# An antibody Fv against the response regulator DivK

A leucine on one helix of the target stood out at this site, with side chains from both chains of the starting antibody gathered around it. The target was the polar-differentiation response regulator DivK from Rubripirellula, possibly a single domain of it. None of these binders was made or assayed, so the structures and binding effects are all computed predictions.

Target sequence: MNLLLIDDNSDKFTPQFDSPDFSTVPESAIATLIALDECEEQQLHTHGAHRLAEYPVDRPWVLCIDDDAEFLHGLKLKLQQRGYDVVRAHEGEEGYKFAFKFNPVMILLDLHMPHTTGEEVLAQLRQHPDTSRIPVVIMTGLNEHGLELRMHSLGAHQVFRKPVPLDALADAVDHYLNNA

Starting Fv: VH: DVQLQESGPSLVKPSQTLSLTCSVTGDSIAGKLYSWIRKFPGNRLEYMGYVVDGSSGGYNPSLKSRISITRDTSKNQYYLDLNSVTTEDTATYYCANGPLDYWGQGTLVTVSA VL: DIVLTQSPATLSVTPGNSVSLSCRASQSVSNHLHWYQQKSHESPRLLIKFAKTLESGIPSRFSGSGSGTDFTLSINSVETEDFGMYFCQQINDNYLTFGGGTKLEIK

Predicted complex (target, then binder):
């Protein structure tokens, strides 16, 4: 699945590359990404005749990275109910590219993903000046000793153990964006 | 503008329990991880352990039988208890946040008969 | 357990000269190696995270390099405010450890 309209013509993003200044990404590119995510939600197998809606960009947007599409569906609906736009990534590398290129106000990040783990994503985010301050909340089914120490040491703002109520995740987003 | 401050006794006798408090201002400790670290004479640092909401925490194996780290969210405080101290526990004790980018000023505790 | 060995234990330098401090890990820690400074009567301060990423507010005369087991902190043109202790710390393990430290002092 590739949600990038501003092309990522097979270039790999690495944390050590020269960092483009994504603070100048056009508002329409972010709005297009949000609209495509919304299109995917409503019409997963529809091609062609959809229009990219002109999406207002006056709401903060949150990136949710998890390989569990059903969980991400519910999480997106809950966050939209709270007034946030949402973009979903189903793989760690995709999620990192979205964060790096489009700079979300917050990331909700699963650790259990094939290929690129959430721990690797968090480490990559913290190594680059453009992404190193994005608030990250971890969602994990892992129950290994020392996991919370490792995640918080890498700069995670909070760690939730799955199963986690969607309201608890939404409350955390509210806390870090509205009350912090 | 998170600030941390350690408090507690500056002198403890061998075999007693060393008890310290870390007071946090500028943010709530709920859901967050805080750690205790100590610096010995001779400038060696030792990570002691941590606690976070909903977790029993984790401890340095060398201290595991003697250490307890607890918290009181209503007071926004973390606590260190180190049992059965010896003169080798003489050190400056620090509390710090999860990434270790905010530290308290430290408190010197001397263990002496 | 991963052991971090710092060398030299003490490094004497005249202000204006450049220095390098070494940290060696007993096992690979990838790039999950961080550097702290502690001046007299102060708390430790994070300088560099992930081997080479400068923390906000840290002067550009500080830099870090290395990966795996061998890491270097470099100070280009040491200033009088730079004297003190330097520690490396690793986070690539479920257990945090510090190096023994290097004391940087005026020659």

That leucine was L149. Numbering is sequential along each chain, and residues without a heavy-chain or light-chain label belong to the target. Each mutant was compared with the parent sequence, meaning the best design up to that point.

## The light chain around L154

The first mutant was heavy-chain G58->E/light-chain I91->F. The glycine, in CDR-H2, had no stable contact, while the isoleucine, in CDR-L3, lay against S153 and L154. Predicted affinity fell, and the edits were dropped. The glutamate hydrogen-bonded to H145 and the phenylalanine kept the isoleucine's partners, but light-chain T53 lost its bond to the Q127 backbone and light-chain F50 left A123. The bulkier ring may have displaced the light chain, though either edit could have been responsible.

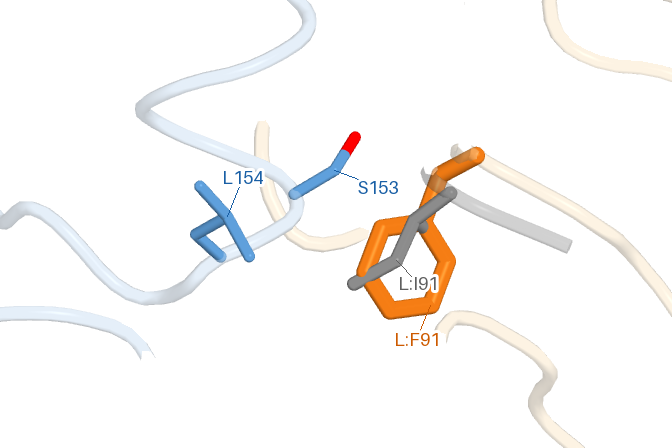
Light-chain I91->F beside S153 and L154, with the old side chain in gray, the new one in orange and target residues in blue. In every panel, a dashed line is a polar contact in that particular model; only those that persist from model to model count as bonds in the text.

Next came heavy-chain Y50->F/light-chain F50->S. The tyrosine had rested on L149, and the phenylalanine, in CDR-L2, had covered A123, R126, Q127 and L154. The pair was predicted to weaken binding severely and was discarded. No reliable complex emerged. Replacing a broad ring with serine seemed the likelier cause, since the heavy chain lost only a hydroxyl, but the edits were not separated.

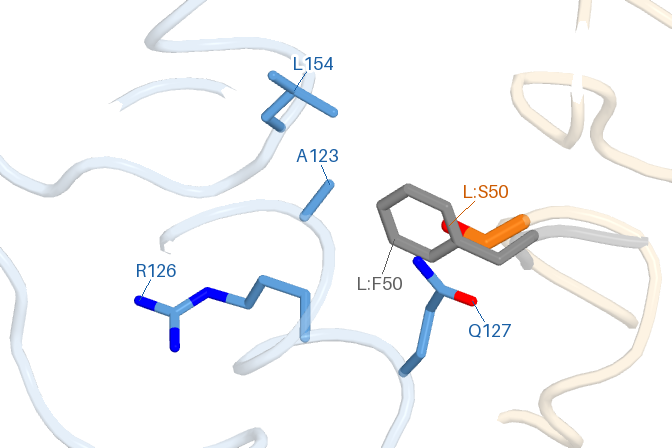
Light-chain F50->S, laid onto the parent's pose, with A123, R126, Q127 and L154.

## The CDR1 loops of both chains

In heavy-chain G31->Y/K32->G, the glycine being replaced had only grazed H152, H157 and Q158, and the lysine had leaned on Y176. Predicted affinity rose, and this mutant became the parent sequence. The new tyrosine lay against Q158, H175 and Y176, the new glycine made only faint contact, and heavy-chain L33 reached E148. The ring probably covered surface that had been left open, perhaps helped by the room freed next door.

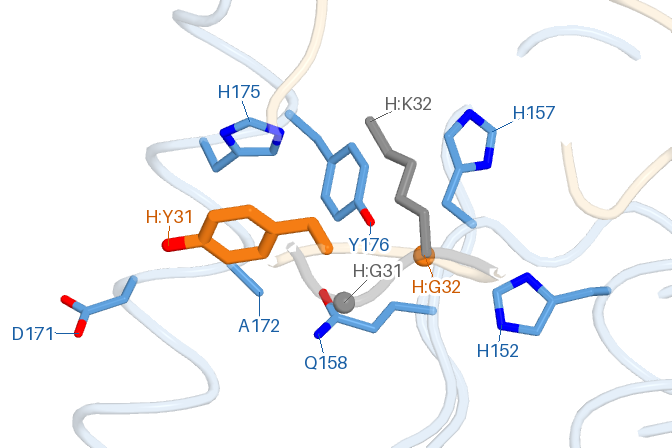
Heavy-chain G31->Y/K32->G with H152, H157, Q158, A172, H175 and Y176.

Light-chain H32->Y altered a CDR-L1 histidine that had touched the target's L5 and L154. It was predicted to strengthen binding and was carried forward. The tyrosine kept the L154 contact, and both pressed against E119 and hydrogen-bonded to it, although heavy-chain L33 slipped off E148. The longer side chain apparently suited a spot where a ring could cover a leucine while its hydroxyl reached a carboxylate.

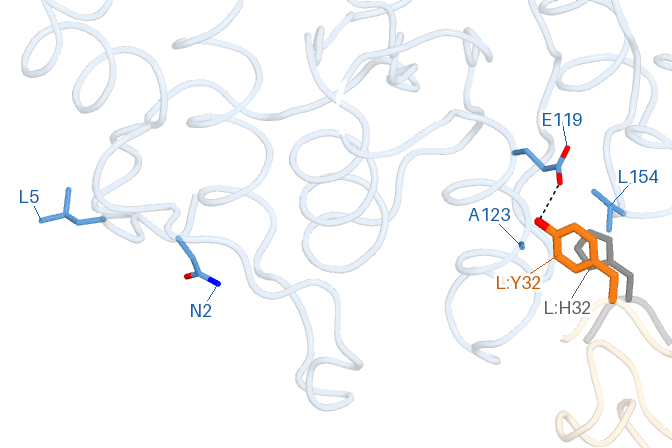
Light-chain H32->Y near the target's L5, E119, A123 and L154.

Heavy-chain L33->I changed the shape of a CDR-H1 residue seated on L149 and H152. Predicted affinity fell, so the leucine stayed. The isoleucine touched both partners as well as E148, and heavy-chain Y31 gained A172, so the contacts did not explain the decline. Branching nearer the backbone may have fitted less comfortably.

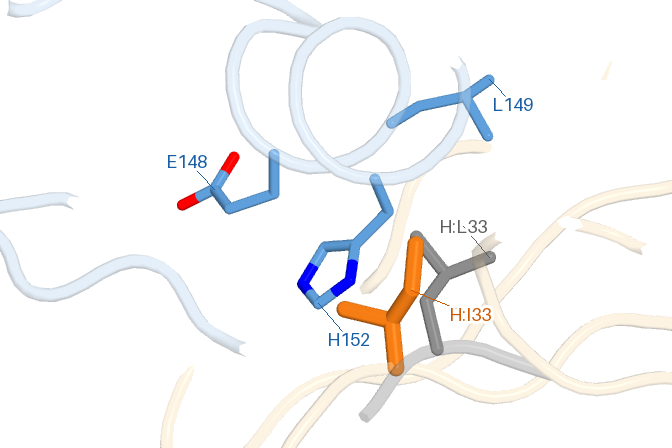
Heavy-chain L33->I against E148, L149 and H152.

## The loops around S153 and the edge of CDR-H2

The mutant heavy-chain P99->S/light-chain I91->A involved both CDR3 loops. The proline had skimmed H152, S153 and G155, while the isoleucine had pressed on R150, S153 and L154. Predicted affinity rose, and both edits entered the parent sequence. Neither new residue made more than glancing contact. Elsewhere, heavy-chain Y31 settled against Q158 and A172, and the backbone of heavy-chain G32 bonded to Y176. Less bulk or a more flexible loop may have let the Fv seat better, but neither edit could be credited alone.

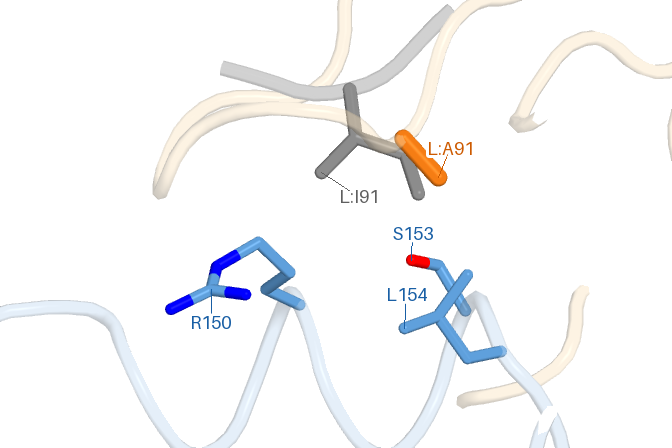
Light-chain I91->A beside R150, S153 and L154.

Heavy-chain D53->Y/light-chain D93->S removed two acidic side chains, the first without a steady partner and the second just brushing R150. Predicted affinity held about level, and the parent sequence was kept. The tyrosine found no lasting contact and the serine remained marginal. Gains elsewhere, including a bond from the heavy-chain G32 backbone to Q158, brought no net benefit. Both positions seemed peripheral.

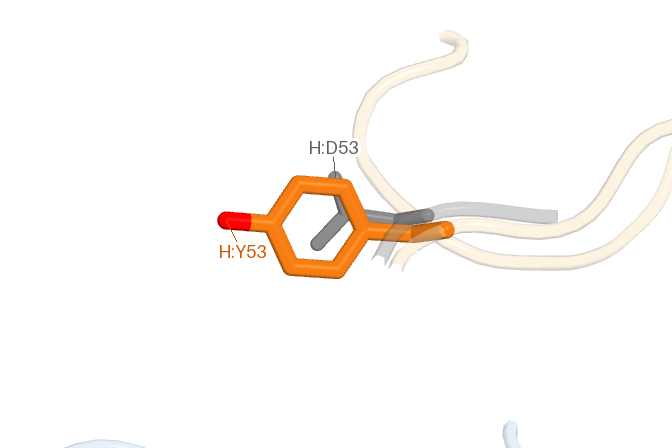
Heavy-chain D53->Y, with no target residue near enough to be drawn.

Light-chain L96->R put a charge in place of a CDR-L3 leucine that had lain on L149 and S153. This edit was predicted to weaken binding and was set aside. The arginine kept both partners and added a hydrogen bond to S153, but light-chain N94 lost its packing on H145, as did light-chain Y32 on E119. One new bond probably could not repay the cost of burying a long, charged group beside L149.

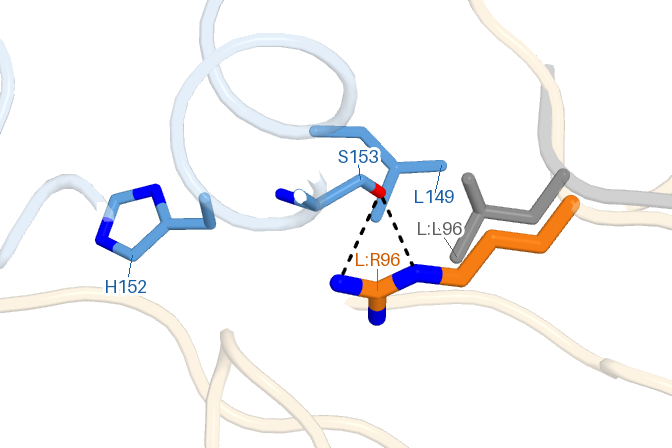
Light-chain L96->R with L149, H152 and S153.

## The heavy chain near Q158 and Y176

Heavy-chain Y31->N/G32->K replaced the tyrosine spanning Q158, A172, H175 and Y176, along with the glycine whose backbone bonded to Y176. Predicted affinity fell sharply, and neither edit was retained. The asparagine touched Q158 and F160, bonding to Q158 through the backbone, while the lysine bonded to H175 and lay on Y176. These polar contacts seemed a poor substitute for the broad ring and its compact neighbor, whose separate contributions remained unknown.

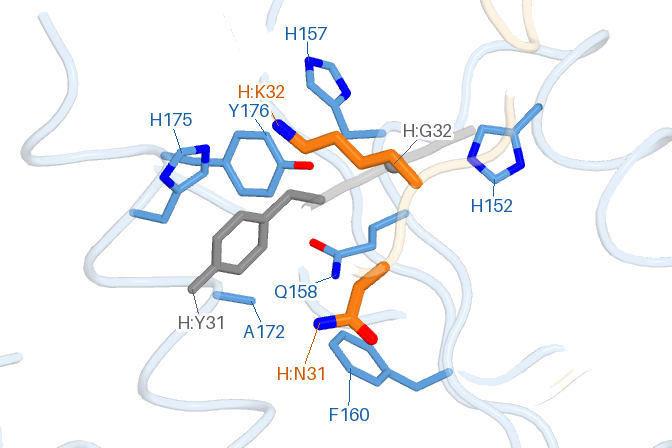
Heavy-chain Y31->N/G32->K among Q158, F160, A172, H175 and Y176.

Heavy-chain D53->Y was then tried alone, again replacing an aspartate with no stable contact. Predicted affinity was essentially unchanged, and the aspartate remained. This time the ring reached Q158 and F160. Since it had not done so in the double mutant, this was probably a loose contact at the rim.

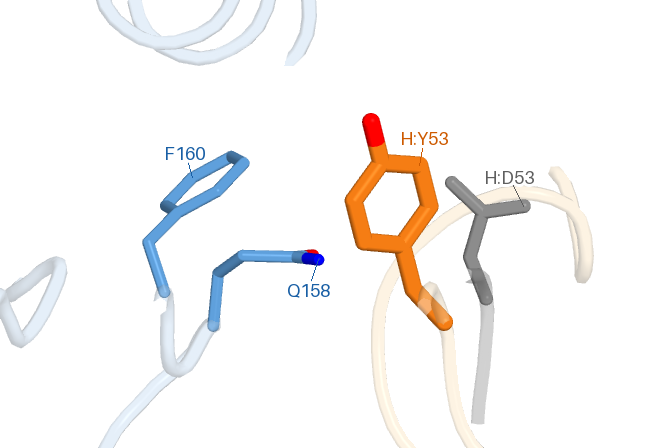
Heavy-chain D53->Y next to Q158 and F160.

## The surroundings of L149 and H145

In heavy-chain S99->P/light-chain N94->T, the outgoing serine had lightly touched H152 and S153. The asparagine had rested on H145 and G146, with hydrogen bonds to the H145 backbone and to R150. The combination was predicted to weaken binding and went no further. Both replacements only skimmed the target, and the bonds from heavy-chain G32 to Y176 and from light-chain H34 to S153 disappeared. Threonine apparently could not reproduce the amide's bonds, though the restored proline may also have shifted the fit.

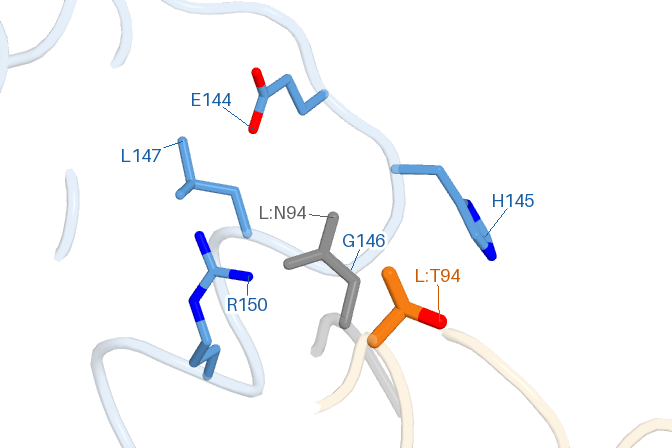
Light-chain N94->T beside H145, G146 and R150.

Heavy-chain L33->R replaced the leucine nestled among E148, L149 and H152. Predicted affinity fell steeply, leaving the parent sequence in place. The mutant had no dependable docked arrangement. Although E148 offered an opposite charge, the result, taken with that for isoleucine, suggested a snug site suited to leucine's shape and nonpolar character.

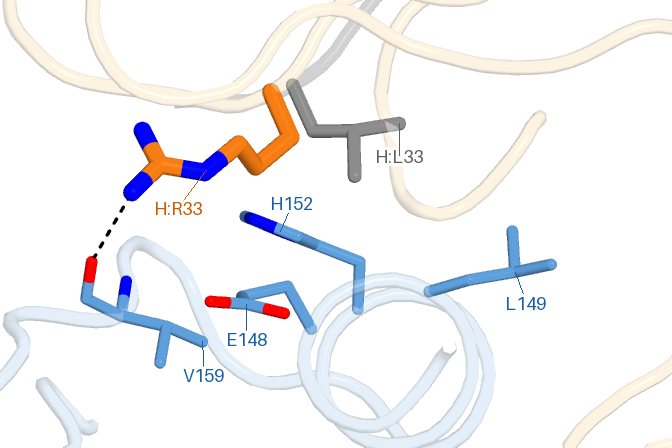
Heavy-chain L33->R with E148, L149, H152 and V159.

Light-chain N94->D/L96->W changed both the asparagine bonded to H145 and R150 and the leucine on L149 and S153. A large fall in predicted affinity followed, and the pair was abandoned. The aspartate lost those bonds and merely brushed L149. The tryptophan kept the leucine's partners, but light-chain N31 lost its bond to Q127 and light-chain H34 its bond to S153. Aspartate cannot donate a side-chain hydrogen bond to a backbone carbonyl, and the large indole may have pried the light chain away. Either could have contributed.

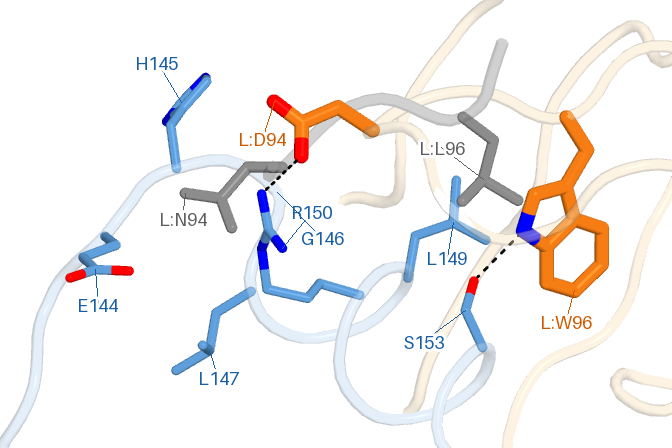
Light-chain N94->D/L96->W near H145, G146, L149, R150 and S153.

## The backbone of S153 and L154

In light-chain H34->N/F50->Y, the original histidine had bonded to the S153 backbone, and the phenylalanine had covered A123, R126, Q127 and L154. Predicted affinity stayed about the same, and the edits were not adopted. The asparagine lost the bond, but the tyrosine preserved the ring's contacts and bonded to the L154 backbone, while light-chain Q89 bonded to S153. Gains and losses may have canceled.

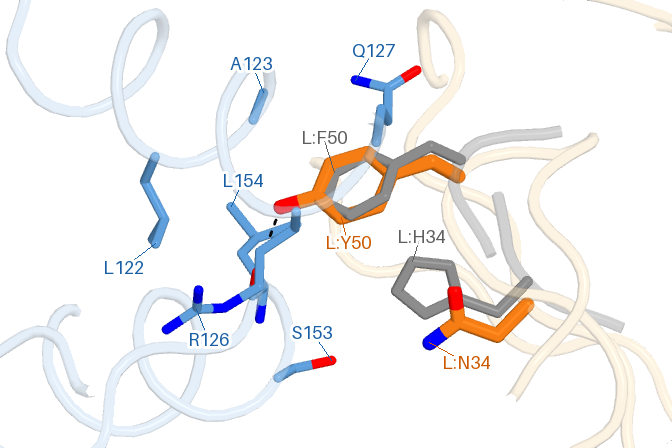
Light-chain H34->N/F50->Y with A123, R126, Q127, S153 and L154.

## What the site asked of a binder

The best design combined heavy-chain G31->Y/K32->G/P99->S with light-chain H32->Y/I91->A. Its predicted affinity was far above that of the starting Fv, and its interface was modelled with confidence.

Final Fv: VH: DVQLQESGPSLVKPSQTLSLTCSVTGDSIAYGLYSWIRKFPGNRLEYMGYVVDGSSGGYNPSLKSRISITRDTSKNQYYLDLNSVTTEDTATYYCANGSLDYWGQGTLVTVSA VL: DIVLTQSPATLSVTPGNSVSLSCRASQSVSNYLHWYQQKSHESPRLLIKFAKTLESGIPSRFSGSGSGTDFTLSINSVETEDFGMYFCQQANDNYLTFGGGTKLEIK

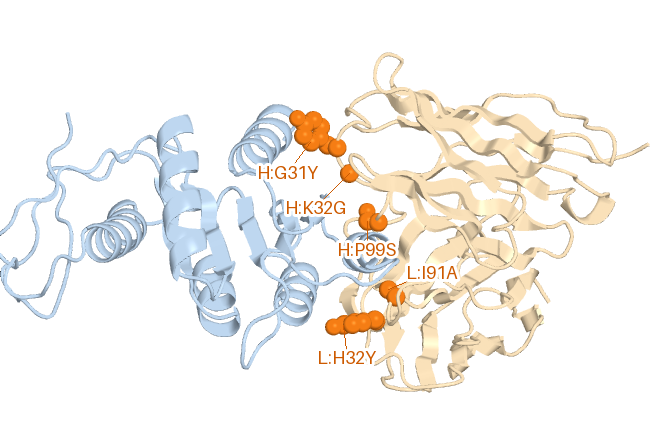
The final complex, with the target in pale blue, the binder in pale orange and side chains that differ from the start as orange spheres.

The predictions favored a close, largely nonpolar enclosure for L149, formed by heavy-chain L33, Y47 and Y50 and light-chain L96. Aromatic rings suited the flanks: heavy-chain Y31, with glycine beside it, over Q158, A172, H175 and Y176; light-chain Y32 between E119 and L154; and phenylalanine, or possibly tyrosine, at light-chain 50 over A123, R126 and Q127. The amide of light-chain N94 matched the H145 backbone and R150, while alanine at light-chain 91 and serine at heavy-chain 99 were favored as a pair.

The predictions argued against arginine beside L149 and isoleucine at heavy-chain 33. With less certainty, because the edits came in pairs, they also disfavored large rings at light-chain 91 or 96 and the loss of the flanking aromatics or the light-chain N94 amide. Heavy-chain 53 and light-chain 93 appeared tolerant but offered no predicted gain.